# Minibinder design against a Carnobacteriaceae bacteriocin immunity protein

Target, a bacteriocin immunity protein from Carnobacteriaceae: MSEKEKREKLMDAMSAAYSDPEVKKERYIHQLILDLAKQLNKGKDAHAVYFHLSQELRGYALGNNSKMPESLSNLYELARDNQQDYRKSYFKPFWKNKDEVV

Starting minibinder, 93 residues: MDELKVEVYESKDGDFASAEIERGKNTFMITHDKDKGIRTYVINDGKNAEYADTKDNKPLVYTSEDGKELTIRPTDDFEEAIEAAVEFMEKLN

Predicted starting complex, target first:
Amino acid sequence: MSEKEKREKLMDAMSAAYSDPEVKKERYIHQLILDLAKQLNKGKDAHAVYFHLSQELRGYALGNNSKMPESLSNLYELARDNQQDYRKSYFKPFWKNKDEVV
Amino acid sequence: MDELKVEVYESKDGDFASAEIERGKNTFMITHDKDKGIRTYVINDGKNAEYADTKDNKPLVYTSEDGKELTIRPTDDFEEAIEAAVEFMEKLN
Repeated sequence: MSEKEKREKLMDAMSAAYSDPEVKKERYIHQLILDLAKQLNKGKDAHAVYFHLSQELRGYALGNNSKMPESLSNLYELARDNQQDYRKSYFKPFWKNKDEVV
Repeated sequence: MDELKVEVYESKDGDFASAEIERGKNTFMITHDKDKGIRTYVINDGKNAEYADTKDNKPLVYTSEDGKELTIRPTDDFEEAIEAAVEFMEKLN
């Protein structure tokens, strides 16, 4: 996908999800989509929005796997499959002697 | 032995970060939006408790399956939220 196609597909999927009555019941996600669309229109990098949506919708999917509206599932799949590799993986093991391996 | 796993993801522009804390069947998902603040979700084997925006000064109250009532206070510090979730996770087991 070209950069133009990535931006267009993102805006189309976000618009479809925002317009879905079932997504409207999900107040946090519904507002998030609007806010990110506004940021895109102000020139925010589409790859940053892909990443943001992929993480927020992953949290939603973990807790609501059987109840995700189709338009939101489509948006999640698009975001997941097109997120950039600029993420930073960071492990902070907080265990202290609880299950220490000898 | 249930290993505690913490993964942190950060956008290059600094506007968003997330953390996923897992142990056994329990997952905390924490989001840090530069404008919207911090939200913490508790996910226990497919169940979900939504955490109110920290700017609303509203704590997350979670009731475990065995009836323990646990509270996560709002915070505006992402690392503090992660530490609180880890401590909370250890109390669930």

The site combines a helical face of the target, including Y28, F51, Q55, R58 and L62, with a strand from Y86 to F91 and the nearby W95. The binder meets it mainly with a β-sheet. Every binding label here rests on the scoring of predicted structures, so neither structures nor outcomes are measured. Each candidate is built on the baseline, the best design so far, and compared with it.

## The rim and the turn after the first strand

The first candidate carries D35→N and N48→S, and it is predicted to bind better. Neither binder position had a steady target contact. Now N35 grazes target Q39 and S48 grazes target G63, touches too light to explain the gain. Both substitutions enter the baseline.

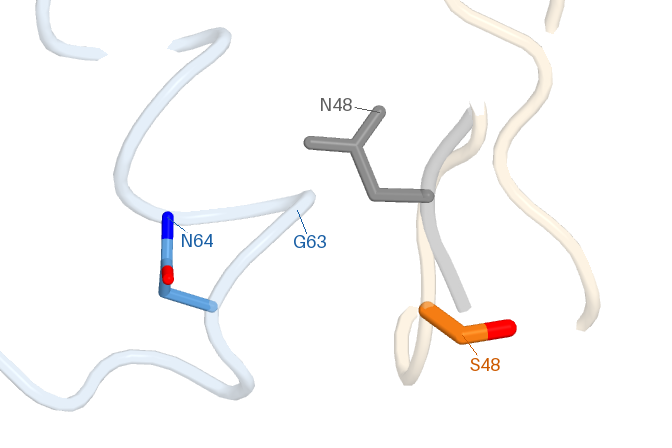
N48→S near target G63 and N64, with the old side chain in gray, the new one in orange and target residues in blue. In every panel, a dashed line is a polar contact in that particular model; a bond that most other predictions lack is treated as absent in the text.

With K12→R and D33→K, the modelled interface deteriorates. Binder K12 only brushed target Y86, whereas R12 forms a salt bridge and a backbone hydrogen bond with target D85. Binder K33 replaces an aspartate that sat near the like charge of target E56, and it hydrogen-bonds to target Y28 and packs on H52. These look like gains, but binder K36 loses its packing on target Y28 and L32, which may outweigh them. The baseline stands.

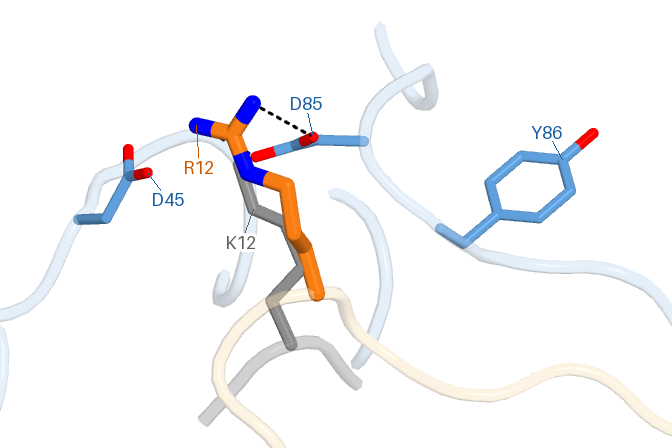
K12→R with target D45, D85 and Y86.

Combining D13→N with F16→V gives a candidate expected to be a much weaker binder. It has no reliable pose, so new contacts cannot be read. In the baseline, binder D13 forms a salt bridge with target K44, and binder F16 covers target F51, H52, Q55 and E56. The substitutions remove a charge and swap a broad ring for a β-branched side chain. Either could be responsible, and neither is kept.

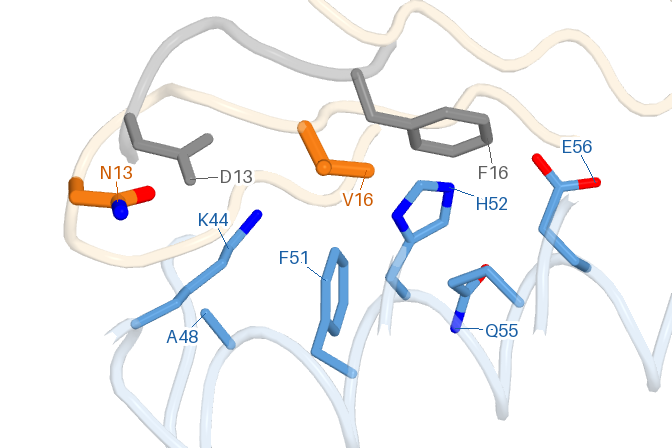
F16→V and D13→N with target K44, A48, F51, H52, Q55 and E56.

The pair K12→E and E20→M outperforms the baseline in silico. Binder E12 packs on target D85 and makes a backbone hydrogen bond to it despite their like charges. Arginine made that bond too, so it does not seem to need a particular charge. Binder M20 trades a salt bridge with target R58 for packing on R58 and L62. Binder Y9 also gains contacts with target Q55 and R58, while binder D13 loses its bridge to target K44. Both substitutions are carried forward, with the credit undivided.

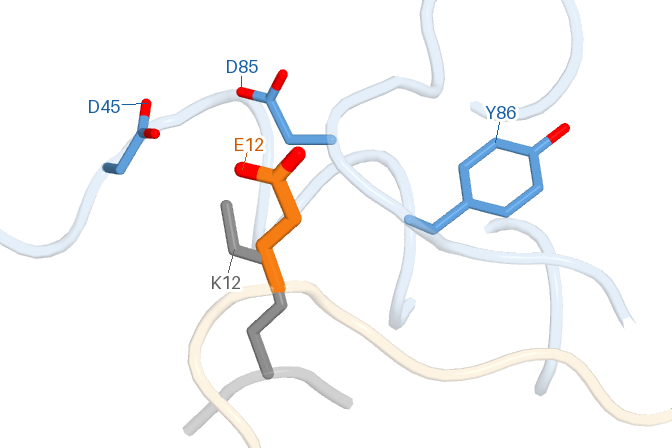
K12→E with target D45, D85 and Y86.

## The paired strands and the neighboring helical face

E10→P together with K36→Q is predicted to bind far more weakly. Binder E10 made a backbone hydrogen bond with target R87, and P10 has no steady contact. Binder Q36 still packs on target Y28, bonds to its backbone and reaches Q31, but the salt bridge to target D35 is gone. The pose shifts, and binder V6 and E7 lose their hold on target F91 and K88. Proline has no backbone NH and fits strands poorly, so disrupted strand pairing is a plausible cause, though it is not tested alone. The candidate is dropped.

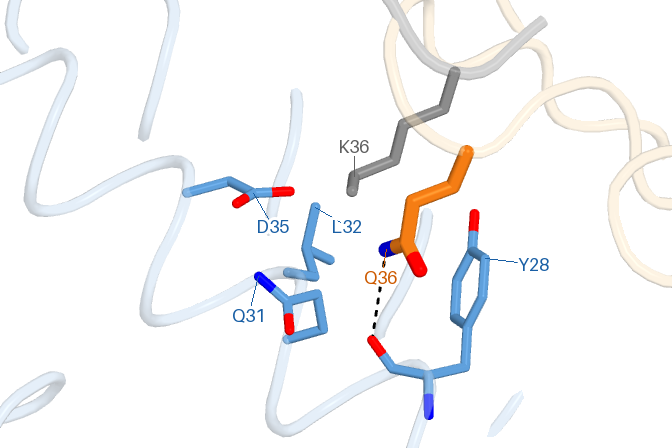
K36→Q with target Y28, Q31, L32 and D35.

Under Y9→F and M20→E, the modelled interface deteriorates sharply. Binder Y9 packed on target F51, Q55, R58, Y86 and K88 and hydrogen-bonded to R58. F9 keeps F51 but otherwise lies against R87 and S89. Binder E20 regains the salt bridge to target R58 at the expense of packing on R58 and L62. Again binder V6 loses its backbone bond to target F91 and binder E7 loses target K88, which suggests that the strands pair less well. The baseline is retained.

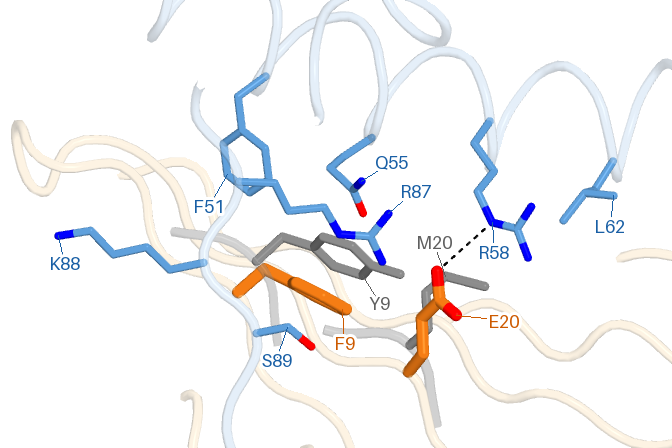
Y9→F and M20→E with target F51, Q55, R58, L62, R87, K88 and S89.

A candidate with S18→H and E83→Y underperforms by a wide margin in silico. Binder S18 hydrogen-bonded to target Q55, while H18 only packs there. Binder Y83 gains no more than a glancing touch on target F91. Binder Y9 also loses its bond to target R58, and binder M29 its packing on target Q55, so the imidazole may crowd a spot sized for serine. Neither substitution is adopted.

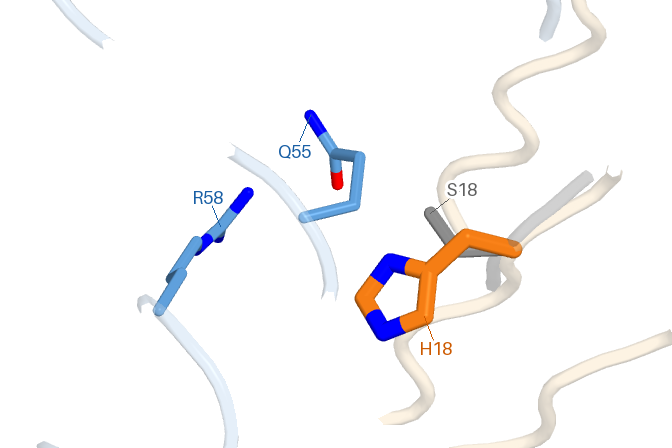
S18→H with target Q55 and R58.

The set E7→I, K47→H, E79→V and V86→Y is predicted to bind worse. Binder I7 preserves packing on target K88 and Y90 but cannot form the glutamate's salt bridge to K88. On the binder's helix, V79 gains packing on target F91, and the tyrosine at position 86 rests on target P93 and W95 as valine did. Binder H47 remains peripheral, near target G63. Binder Y9 and M20 both lose target R58, so the added nonpolar contact may not repay the losses around K88 and R58. The set is discarded.

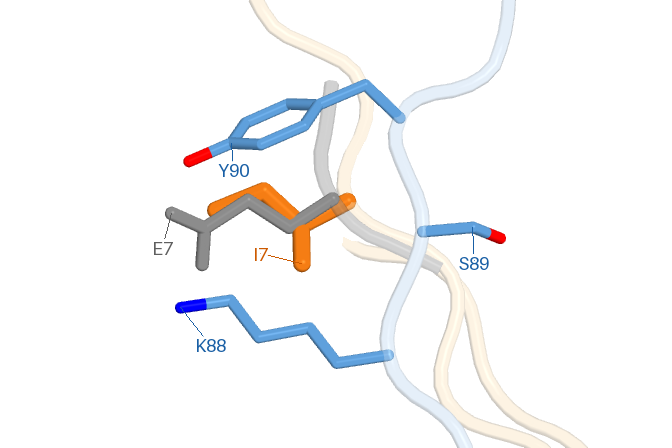
E7→I with target K88, S89 and Y90.

Y9→L, F16→A, M29→I and I43→N together yield a design predicted to bind more tightly. Binder L9 keeps target F51, Y86 and K88 while releasing Q55 and R58, and binder A16 retains only target F51 and H52. Binder I29 still packs on target G59 but reaches R58 and L62 instead of Q55. Binder N43 keeps its packing on target L62 and adds hydrogen bonds to the L62 backbone and to N65.

The smaller side chains may let the sheet settle differently: target R58 now engages binder E7 and S18, while E7 loses its bridge to target K88. No single substitution can be credited, but the predictions evidently require neither a hydroxyl at binder position 9 nor a ring at 16. All four join the baseline.

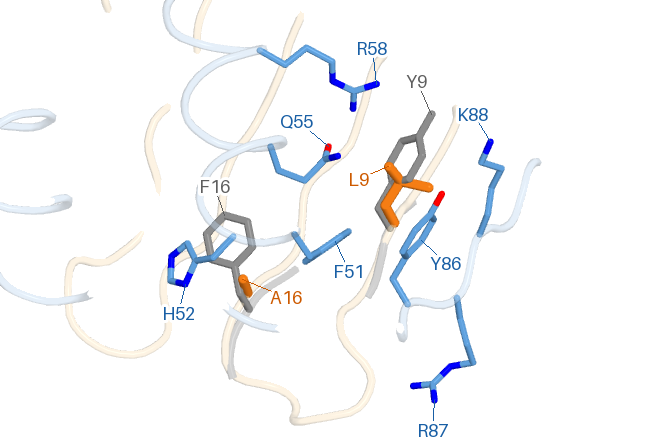
Y9→L and F16→A with target F51, H52, Q55, R58, Y86, R87 and K88.

## Around target R58 and F51

The candidate bearing E3→I and F28→D is expected to be a far weaker binder. Binder E3 and F28 only skimmed target K92 and L62, respectively, and their replacements make no steady contact. Binder E7 and S18 lose their links to target R58, and binder L4 loses its packing on target P93. Aspartate is a poor strand former and may unsettle the sheet, an inference the direct contacts cannot confirm. The baseline stays.

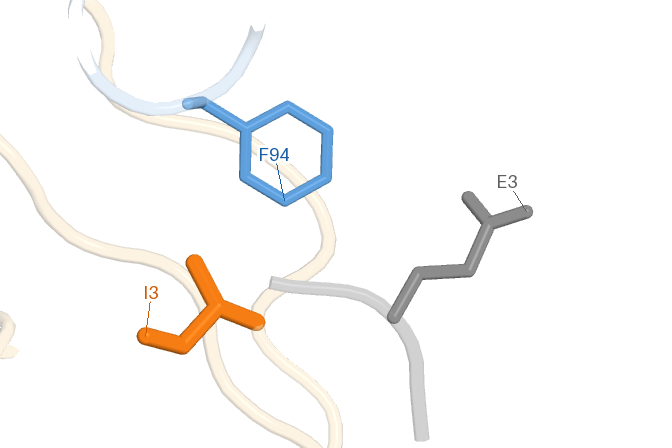
E3→I near target F94, with the old binder laid onto the new pose.

M20→E on its own leaves predicted binding about the same. Packing on target R58 becomes a salt bridge, and binder E7 regains its bridge to target K88. Either chemistry appears to serve beside arginine, which has both an aliphatic stem and a charged tip. This points toward Y9→F in the earlier steep decline, although the background has since changed. M20 remains.

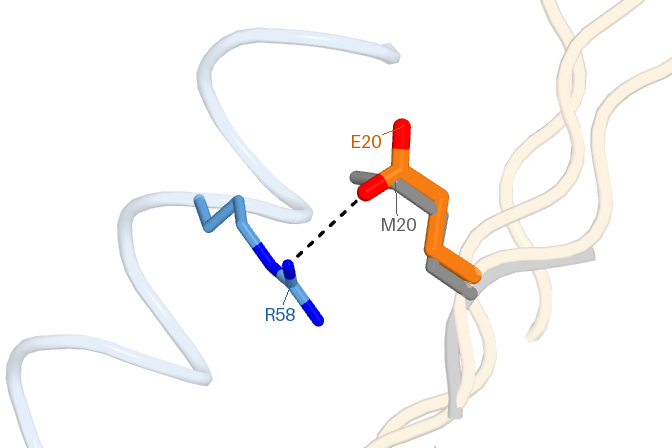
M20→E with target R58.

With V8→H and S11→W, the design is predicted to bind more weakly. Binder H8 keeps the backbone bond to target S89, adds another hydrogen bond to it and packs on target F91. Binder W11 extends from serine's contact on target F51 to H47, A48, D85 and Y86. However, binder E12 loses its backbone bond to target D85, and binder L4 no longer packs on target P93. The bulky indole may pry the end of the strand away. The candidate is set aside.

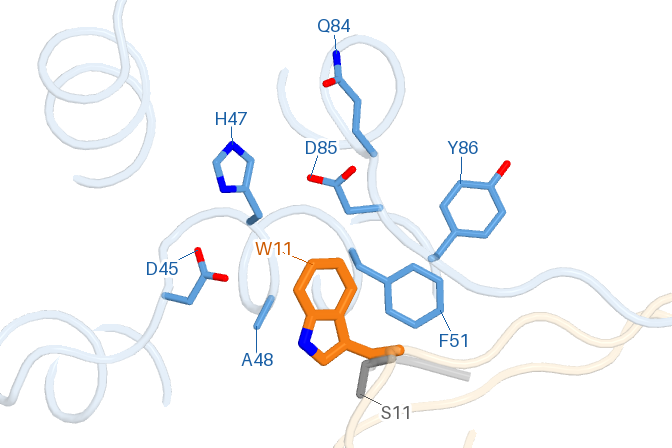
S11→W with target D45, H47, A48, F51, Q84, D85 and Y86.

## Outlying contacts and the binder's helix

L4→I with A19→G makes no clear difference in silico. At binder position 4, packing on target P93 fades to a light touch, and position 19 loses a faint contact with target R58. These contacts seem to contribute little, and the baseline is unchanged.

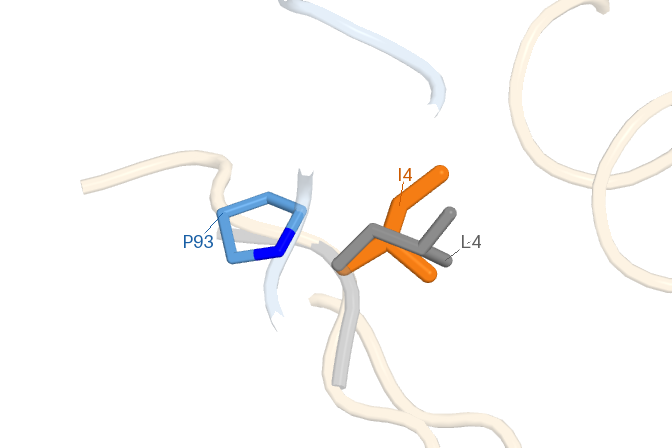
L4→I with target P93.

After D53→S, the modelled interface is essentially as good as before. Binder D53 merely grazed target Y28, and serine makes no steady contact, consistent with a tolerant loop position. A hydrogen bond appears between binder Y41 and target E56 without evident benefit. The substitution is not taken up.

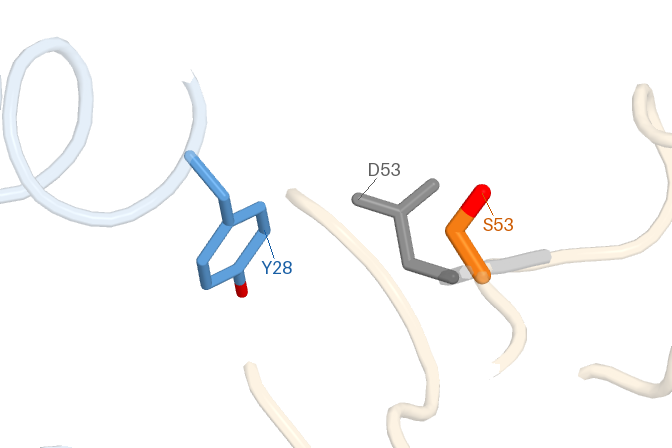
D53→S with target Y28.

The single substitution V86→A is expected to produce a stronger binder. Binder V86 lightly touched target P93, and alanine lightly touches P93 and W95. Larger changes occur elsewhere: binder E7 bridges to target K88, and binder Y41 and Y51 hydrogen-bond to target E56 and E26, respectively, though binder L4 and K36 lose some packing. Alanine favors helices and takes little room, so it may let the binder seat better. The local contacts alone do not explain the result. This candidate becomes the baseline.

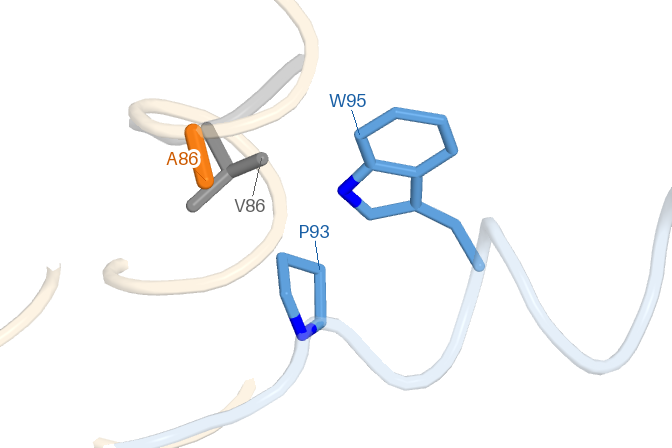
V86→A with target P93 and W95.

## Side chains on the first and fourth strands

For E7→R, the prediction is much worse binding. Binder E7 formed salt bridges with target R58 and K88 and packed on K88 and Y90, whereas R7 has no steady contact. Binder V6 and E12 lose their backbone bonds to the target, and binder S18 loses its bond to target R58. Repulsion from the basic pair probably loosens the strand. This fits the milder decline of the candidate that contained neutral isoleucine here. E7 is kept.

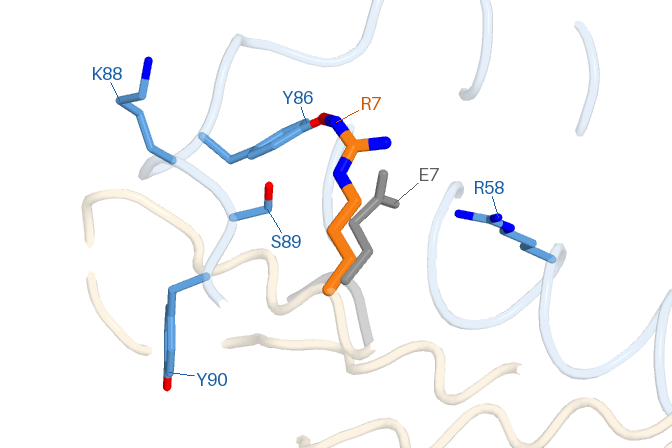
E7→R with target R58, Y86, K88, S89 and Y90.

Y41→D drastically underperforms the baseline in silico. No dependable pose emerges. Binder Y41 lay across target E56, G59, Y60 and G63 and hydrogen-bonded to E56. Glycines leave an open patch on a helix that a flat ring can cover. Aspartate probably leaves that patch bare while bringing a negative charge near target E56. Y41 is retained.

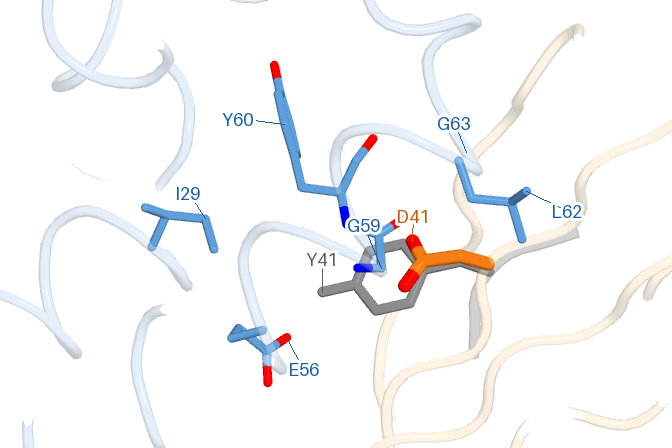
Y41→D with target I29, E56, G59, Y60, L62 and G63, the variant laid onto the earlier design's pose.

## The complete interface

The best design overall carries Y9→L, K12→E, F16→A, E20→M, M29→I, D35→N, I43→N, N48→S and V86→A. It is predicted to bind far better than the starting design, with a confidently modelled interface.

Final sequence: MDELKVEVLESEDGDAASAMIERGKNTFIITHDKNKGIRTYVNNDGKSAEYADTKDNKPLVYTSEDGKELTIRPTDDFEEAIEAAAEFMEKLN

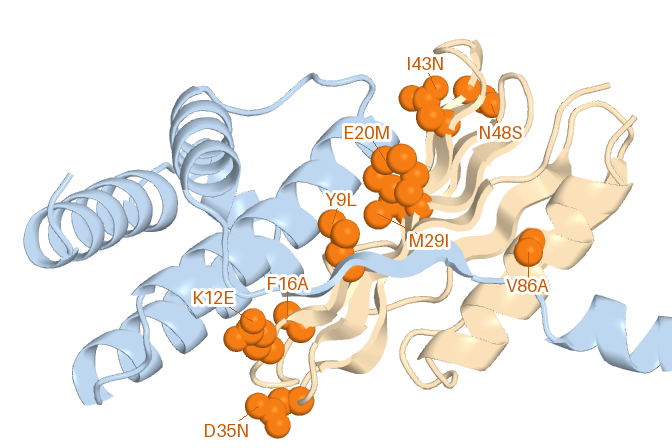
The final complex, with the target in pale blue, the binder in pale orange and side chains that differ from the start as orange spheres.

The predictions favor an unbroken edge strand, with the backbones of binder V6, V8, E10 and E12 bonded to target F91, S89, R87 and D85. They favor glutamate at binder position 7, between target R58 and K88, and tyrosine at 41, over the glycines of the target helix. A small side chain is preferred at binder position 86. These three preferences have the firmest support, since each was tested alone.

Evidence from combined substitutions favors compact residues around target F51 and Q55, namely binder L9, S11, A16 and S18. Near target L62 it favors a nonpolar residue at binder position 29 and a hydrogen-bonding amide at 43. Binder position 20 accepts methionine or glutamate. In the final model, binder K36 holds target Y28, L32 and D35, and the binder's helix rests on target F91, F94 and W95.

The predictions argue against a positive charge at binder position 7 and aspartate at 41. Less certainly, they argue against proline in the paired strand, phenylalanine at 9, aspartate at 28 and bulky residues at 11 or 18. Added side-chain contacts are not favored when they cost the backbone pairing.